# Nanobody design against a Bacteroidales Hpt domain protein

The target was an Hpt domain-containing protein from a Bacteroidales bacterium; the sequence used may be a single domain of it.

Target sequence: MNRKFKYVKLSYLKELSEESNDFIAEMINIFIRQVPVYITNMNKYLKDRNYEALNREAHTAKSSAMVFNMEETAEILKEIELTANDNNRNSISALISKAGNELNLACRELTDYLSEITNS

The site was mostly helical. On the target, Tyr12, Leu13, Leu16, Phe23, Met27, Ile30 and Val67 formed a hydrophobic surface. Around it lay Ser17, Tyr38, Thr60, Ser63, Ser64, the acidic Asp22 and Glu26, and a loop of Glu18, Glu19 and Ser20.

Starting nanobody: QVQLVESGGGLVQAGGTLKLSCAASGSTSNIKMTAWYRQAPGKQRELVASITSNDKTNYADSVKGRFTISKDNAENTLYLRMNSLKPEDTAVYYCKAIKLVGMVLHEYWGQGTQVTVSS

Here is the predicted structure of the unmutated complex.
């Protein structure tokens, strides 16, 4: 039985790759490896007040979310990217936590999907 | 930035063979998938064949058994060997590459090469 996604859509990747399961699996594996790094780095850069690096990391995380059509998560990451400064650090920390939770849930959905396309 | 240049098109009689080449230049690292598309007059562009970075191939039903996609990573060149050509294979053939930069997927297209198959 195919799993329904709550956070992810594969329509962009399927259209781009002419539904190549091997291409889609590679993109999923990259995403799963990178999400923990995004979360760790965004928290580190906020702690260090390194907003240039935070903005770059949030931008990259947003791009990853967009590959999987995670529109709401991408908007959170866009807000981090465009607004983070010394005056809103607690608010940005909450946004990182919210985006991170959504990214982690997407990883679980994609892990389950990857198992289905490799076993069936 | 990737630049793609197709070559090897031309006029051939039905039943004949052509080999298309697509030379990639520029920043060619992290190309995840390459493909041949074609567009006949008045028709939409369609996939002919694709090959992933892991050498997995896919073919349109209309060309299976007649066309072979391959690549030479050392020369950054994609090939399409076309056997048993038919007049309905007449089209402009385009090379496509999908490159990953950061987590952004970039499409690159060549300008195309004309293949004309006469009866």
């Amino acid at each position: 039985m195919n799993r329904k996604f709550k956070y992810v859509k594969l329509s962009y990747l399927k259209e781009l790759s002419e539904e190549s399961n091997d291409f889609i699996a590679e993109m999923i594996n990259i995403f799963i490896r990178q999400v923990p790094v995004y979360i760790t780095n965004m928290n580190k850069y906020l702690k260090d007040r390194n907003y240039e690096a935070l903005n770059r990391e949030a931008h990259t995380a947003k791009s990853s979310a967009m590959v999987f059509n995670m529109e709401e998560t991408a908007e959170i990451l866009k807000e981090i990217e465009l607004t983070a400064n010394d005056n809103n650090r607690n608010s940005i920390s909450a946004l990182i936590s919210k985006a991170g939770n959504e990214l982690n849930l997407a990883c679980r959905e994609l892990t389950d999907y990857l198992s289905e396309i490799t076993n069936s | 930035q990737v630049q793609l240049v197709e070559s090897g098109g031309g006029l051939v009689q039905a039943g004949g063979t052509l080999k298309l080449s697509c030379a990639a230049s520029g920043s060619t690292s992290n190309i995840k998938m390459t493909a041949w598309y074609r567009q006949a007059p008045g028709k939409q562009r369609e996939l002919v064949a694709s090959i992933t970075s892991n050498d997995k191939t896919n073919y349109a039903d209309s060309v299976k058994g007649r066309f072979t996609i391959s690549k030479d990573n050392a020369e950054n060149t994609l090939y399409l060997r076309m056997n048993s050509l038919k007049p309905e294979d007449t089209a402009v053939y385009y090379c496509k590459a999908i490159k990953l930069v950061g987590m952004v997927l970039h499409e690159y297209w060549g300008q195309g090469t004309q293949v004309t198959v006469s009866s």

Numbering runs sequentially along each chain and follows no antibody scheme. All structures and outcomes here were computed, and no measured affinity supports them. A script chose the swaps, all in the binder, and each candidate was built on and compared with the reference, the best design up to that point.

## 1. I98F+L105Y

Both swaps fell in CDR3, where Ile98 and Leu105 shared the target's Leu16 and Phe23, and Leu105 also reached its Met27. The candidate ranked far lower, so the starting design remained the reference. No reliable pose emerged. Two aromatic rings may have been too bulky for a patch that had accommodated branched aliphatic side chains.

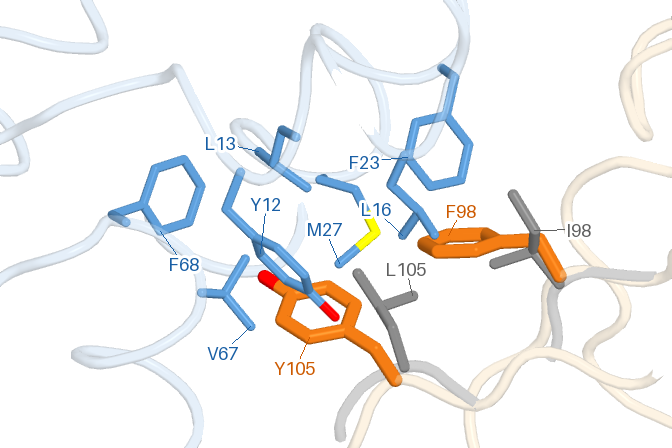
I98F+L105Y laid onto the earlier pose near target Leu16, Phe23 and Met27, with old side chains gray, new ones orange and target residues blue. Dashes in these pictures mark polar contacts in a single prediction; some don't hold up in repeat predictions, and the text doesn't count them.

## 2. M103Y+V104Q

In CDR3, Met103 lay against target Ile30, Ser63 and Ser64, while Val104 only grazed Ser63. This pair ranked much lower and was dropped. Tyr103 hydrogen-bonded to target Gln34 and Gln104 to target Ser63, but the binder's Leu100 lost target Met27. The added polar contacts brought no net benefit, perhaps because the larger side chains shifted the loop.

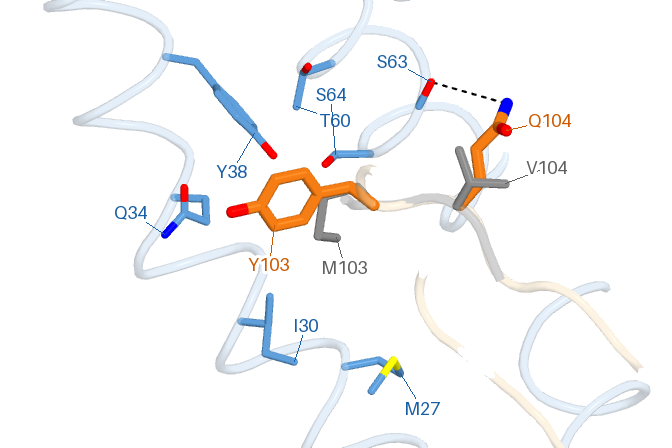
M103Y+V104Q with target Ile30, Gln34, Thr60, Ser63 and Ser64.

## 3. N54L

Asn54 in CDR2 made only a glancing contact with target Glu26. With leucine there, the design ranked higher and became the reference. Leu54 rested against Glu26, and the binder's Thr52 gained a hydrogen bond to the same residue. Leucine probably covered the glutamate's nonpolar stem while leaving its carboxylate available to polar partners.

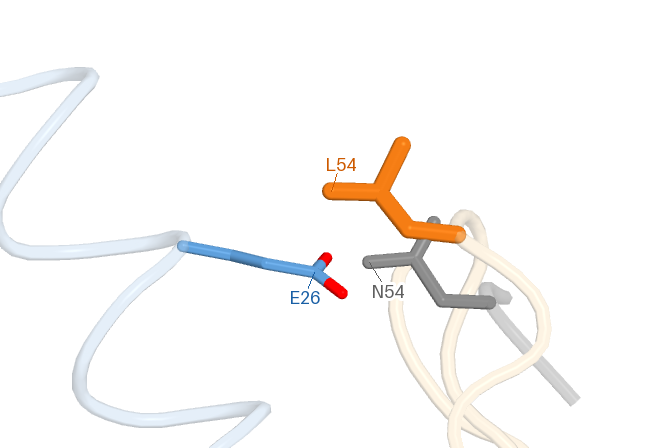
N54L beside target Glu26.

## 4. T34L+N58K

Neither Thr34 in CDR1 nor Asn58 in CDR2 had a consistent contact with the target. The candidate ranked higher, and both swaps were carried forward. Lys58 hydrogen-bonded to the backbone of target Glu18, Leu34 stayed out of contact, and the binder's Met33 lost a contact with target Ser20. A long, positive side chain plausibly suited this acidic loop, although its effect was not separated from that of Leu34.

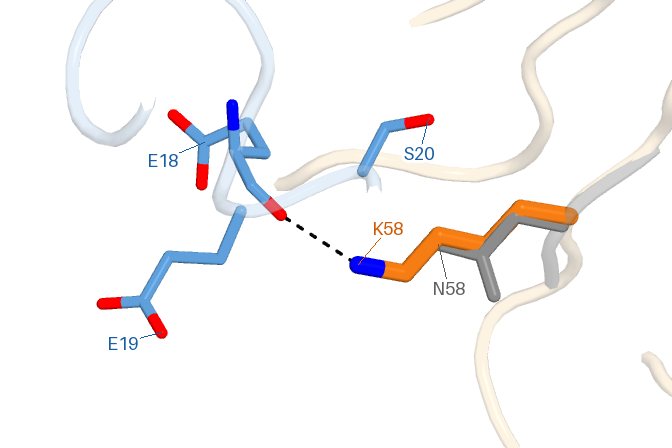
N58K beside target Glu18, Glu19 and Ser20.

## 5. M33F

Met33 in CDR1 sat against target Ser17 and Phe23. The ranking stayed about level, and methionine was kept. Phe33 met the same two residues, suggesting that either hydrophobic side chain could cover this spot.

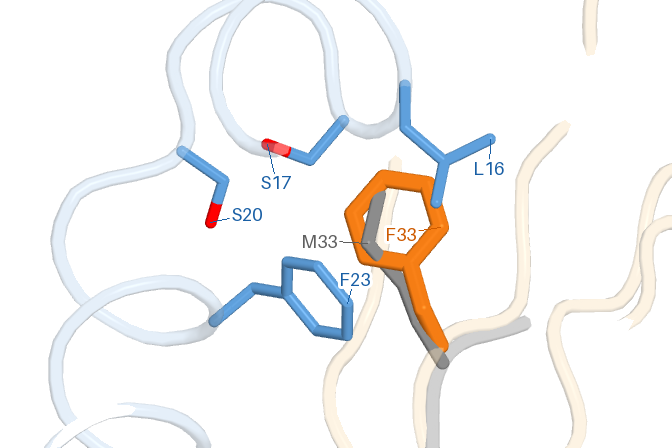
M33F with target Leu16, Ser17, Ser20 and Phe23.

## 6. M33Y+T52Y

Met33 again started out against target Ser17 and Phe23, and Thr52 in CDR2 touched target Asp22 and Phe23. The double swap ranked far below the reference and was discarded. The complex could not be modelled with confidence. Since position 33 had accepted a ring, the likelier problems were the added hydroxyl there or the bulk at 52.

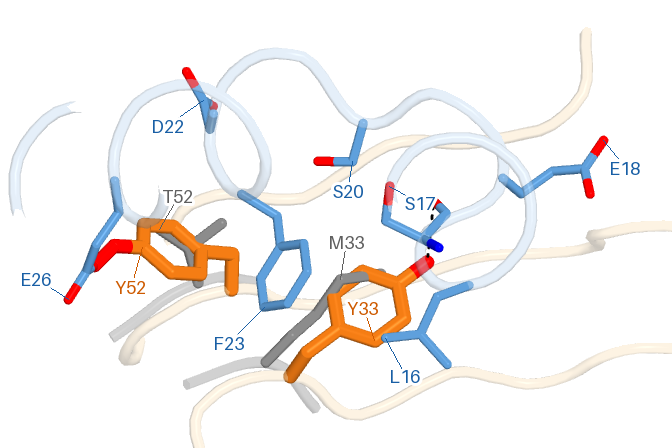
M33Y+T52Y with target Ser17, Asp22, Phe23 and Glu26.

## 7. S53R+L54Y

These CDR2 neighbours both met target Glu26, Ser53 through a hydrogen bond and Leu54 through packing. A much lower ranking left the reference unchanged. Both new side chains touched Glu26, but Arg53 formed no salt bridge, and the binder's Thr52 came away from target Phe23. Two large residues may have displaced the loop, with no charge pairing to compensate.

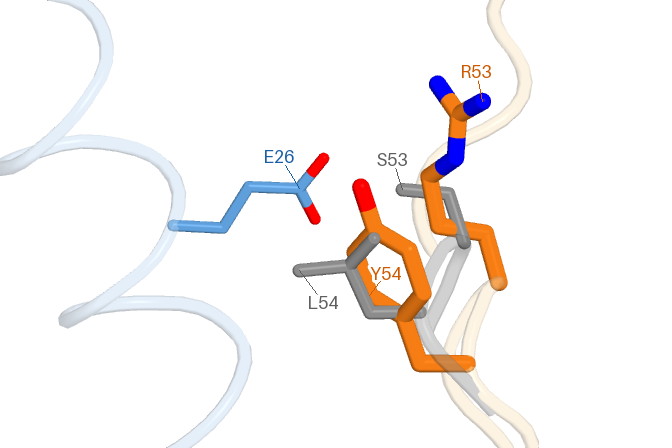
S53R+L54Y around target Glu26.

## 8. I98L+L105F

Ile98 and Leu105 covered target Leu16 and Phe23, with Leu105 extending to Met27. The candidate ranked lower and was not kept. Both replacements held those contacts, and Phe105 added target Val67. However, the binder's Lys32 lost target Phe23 and its Leu100 lost target Met27. The altered shapes probably filled the centre at the expense of neighbouring contacts.

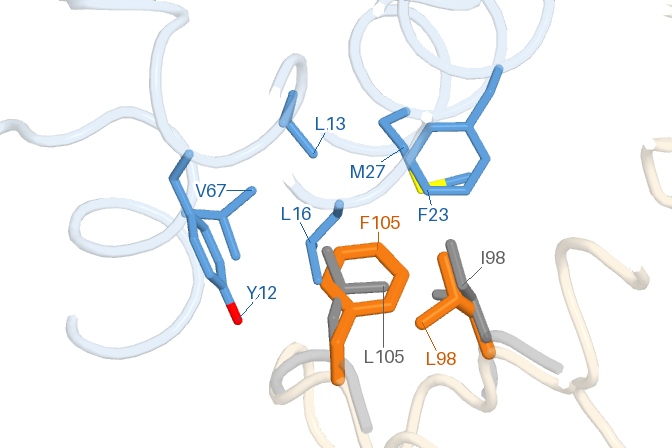
I98L+L105F with target Leu16, Phe23, Met27 and Val67.

## 9. L100M

Leu100 in CDR3 leaned on target Met27. Methionine ranked about the same, so leucine stayed. Met100 touched target Ile30 instead; the binder's Lys32 picked up Met27, while its Leu105 lost target Phe23. This looked like an even exchange of nonpolar contacts.

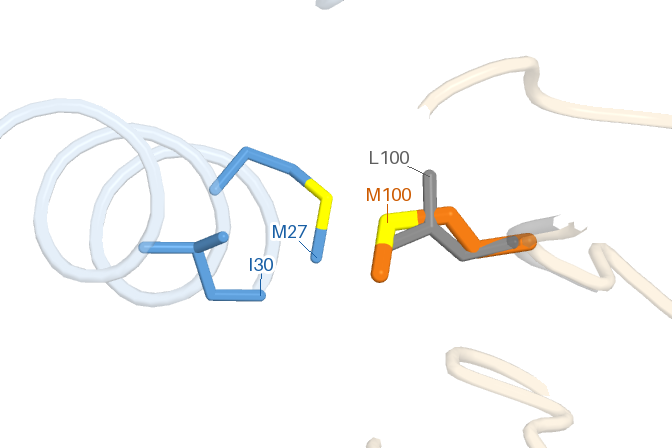
L100M with target Met27 and Ile30.

## 10. S53D

Ser53 hydrogen-bonded to target Glu26. Aspartate left the ranking essentially unchanged and was not adopted. It replaced the bond with a negative charge close to the glutamate, which would normally be unfavorable. The contacts did not explain this tolerance, but the serine's bond appeared dispensable.

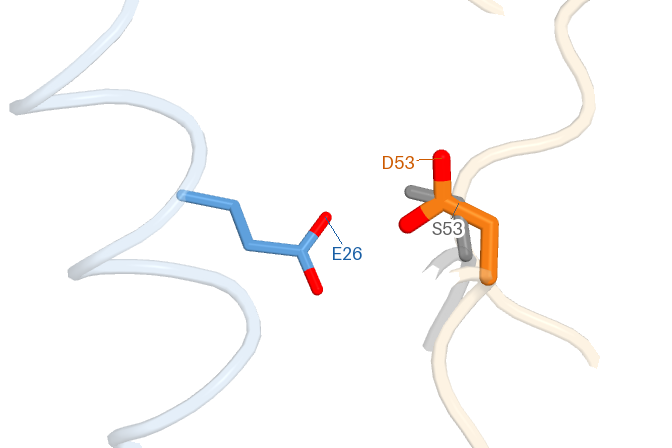
S53D beside target Glu26.

## 11. L54A+L105M

Leu54 covered target Glu26, and Leu105 sat among target Leu16, Phe23 and Met27. The result ranked far lower, and both leucines were retained. No dependable pose was found. Shortening one side chain and making the other more flexible may have loosened two separate parts of the interface.

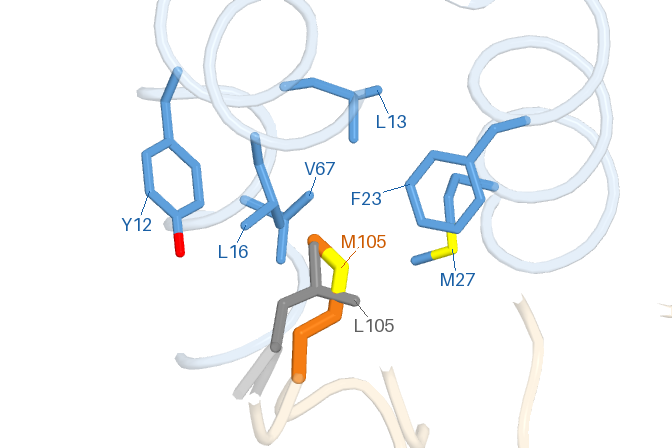
L105M with target Leu16, Phe23, Met27 and Val67.

## 12. L100Y+G102S

In CDR3, Leu100 contacted target Met27 and Gly102 just brushed target Ser63. This candidate fell far lower in the ranking and was set aside. Tyr100 reached both Met27 and Ile30 on the target, while Ser102 remained marginal. The binder's Met103 lost target Ile30 and Ser64, and its Leu105 lost target Phe23. The ring may have crowded Met103, or replacing glycine may have reshaped the loop.

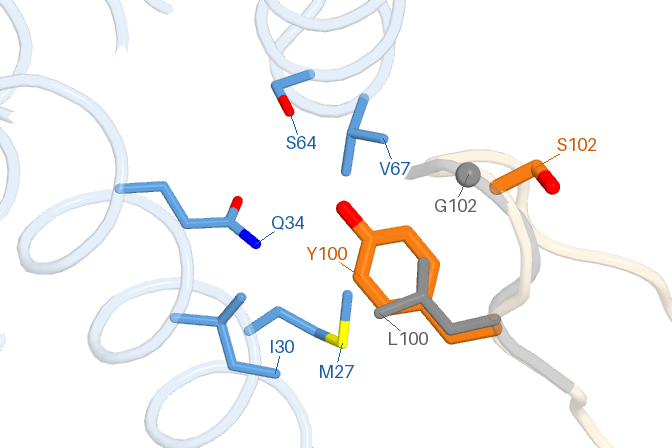
L100Y+G102S with target Met27, Ile30, Ser64 and Val67.

## 13. K32Q+G102E

Lys32 in CDR1 lay against target Phe23, and Gly102 was at the fringe of target Ser63. The pair ranked higher and gave the next reference. Gln32 kept the Phe23 contact, while Glu102 only skimmed target Thr60 and Ser63. These contacts offered no clear explanation, and neither swap could be credited alone. Glycine was evidently not required at 102.

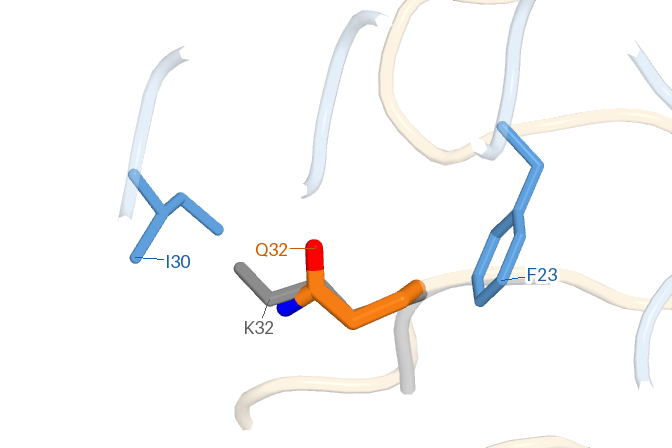
K32Q with target Phe23 and Ile30.

## 14. V104L+L105H

Val104 scarcely met target Ser63, whereas Leu105 now contacted target Tyr12, Leu16, Phe23, Met27 and Val67. The candidate ranked much lower, and the reference stood. Leu104 made no lasting contact. His105 hydrogen-bonded to Tyr12 and kept Leu16 but gave up the rest, and the binder's Thr52 lost target Phe23 and Glu26. A polar ring probably suited this hydrophobic centre poorly, despite new hydrogen bonds here and elsewhere.

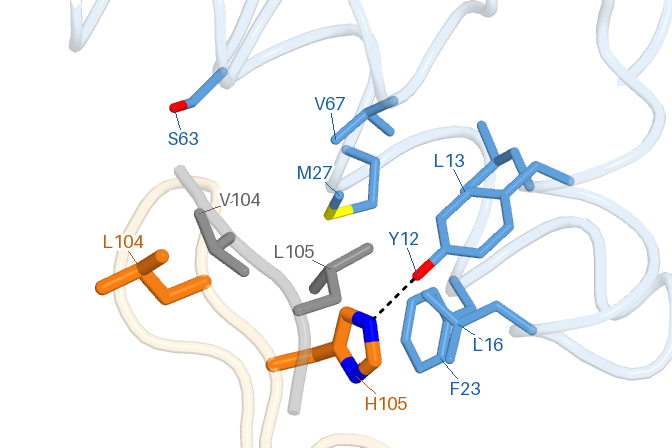
V104L+L105H with target Tyr12, Leu16, Phe23, Met27, Ser63 and Val67.

## 15. L100M

In the current reference, Leu100 spanned target Met27 and Ile30. Once more methionine ranked roughly level and was not taken forward. Met100 kept only Ile30, the binder's Gln32 gained Met27, and its Leu105 lost target Tyr12 and Phe23. The position seemed to tolerate either aliphatic shape.

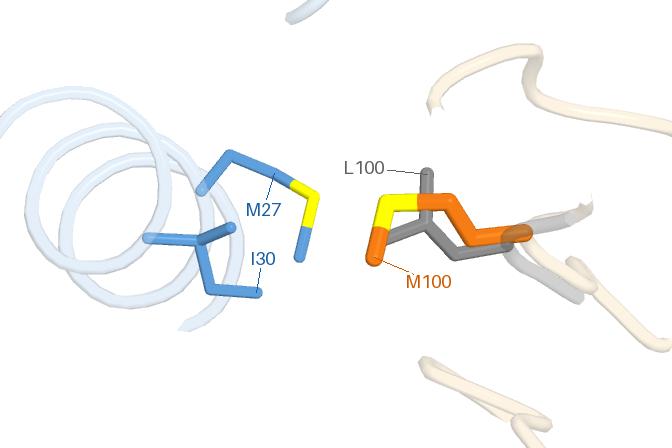
L100M between target Met27 and Ile30.

## 16. T52Y+E107M

Thr52 touched target Asp22, Phe23 and Glu26, hydrogen-bonding to the last, and Glu107 in CDR3 rested on target Leu16. These swaps ranked far lower and were rejected. The prediction yielded no trustworthy pose. Both candidates containing Tyr52 ended this way, which suggested limited room there, though each carried a second swap.

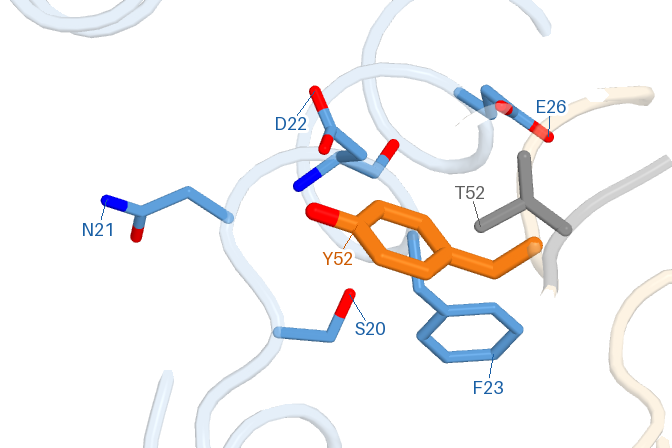
T52Y laid onto the earlier pose near target Asp22, Phe23 and Glu26.

## The resulting design

The best design was candidate 13, which carried K32Q+T34L+N54L+N58K+G102E. It ranked far higher than the start, with a confidently predicted interface.

Final sequence: QVQLVESGGGLVQAGGTLKLSCAASGSTSNIQMLAWYRQAPGKQRELVASITSLDKTKYADSVKGRFTISKDNAENTLYLRMNSLKPEDTAVYYCKAIKLVEMVLHEYWGQGTQVTVSS

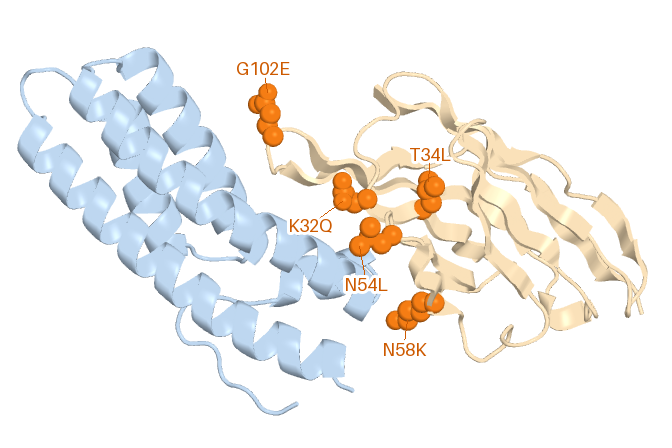
The final complex, with the target pale blue, the binder pale orange and side chains that differ from the start as orange spheres.

## What this target wants from a binder

The predictions favored aliphatic CDR3 side chains over the target's hydrophobic surface: Ile98 and Leu105 at Leu16 and Phe23, leucine or methionine at 100 near Met27 and Ile30, and Met103 toward Ile30, Ser63 and Ser64. The binder's Gln32 and a methionine or phenylalanine at 33 added cover for target Phe23.

At target Glu26, the models favored a small, hydrogen-bonding Thr52 alongside a nonpolar Leu54, with serine or aspartate acceptable at 53. The binder's Lys58 reached the backbone of the target's acidic loop, and its Lys96 bonded to the backbone of target Leu16.

The predictions argued against tyrosine at binder positions 52, 54, 100, 103 and 105, and against replacing Leu105 with any of the residues tried, although all that evidence came from paired swaps. New hydrogen bonds or wider reach at one position did not rescue candidates that lost existing packing around target Phe23 and Met27.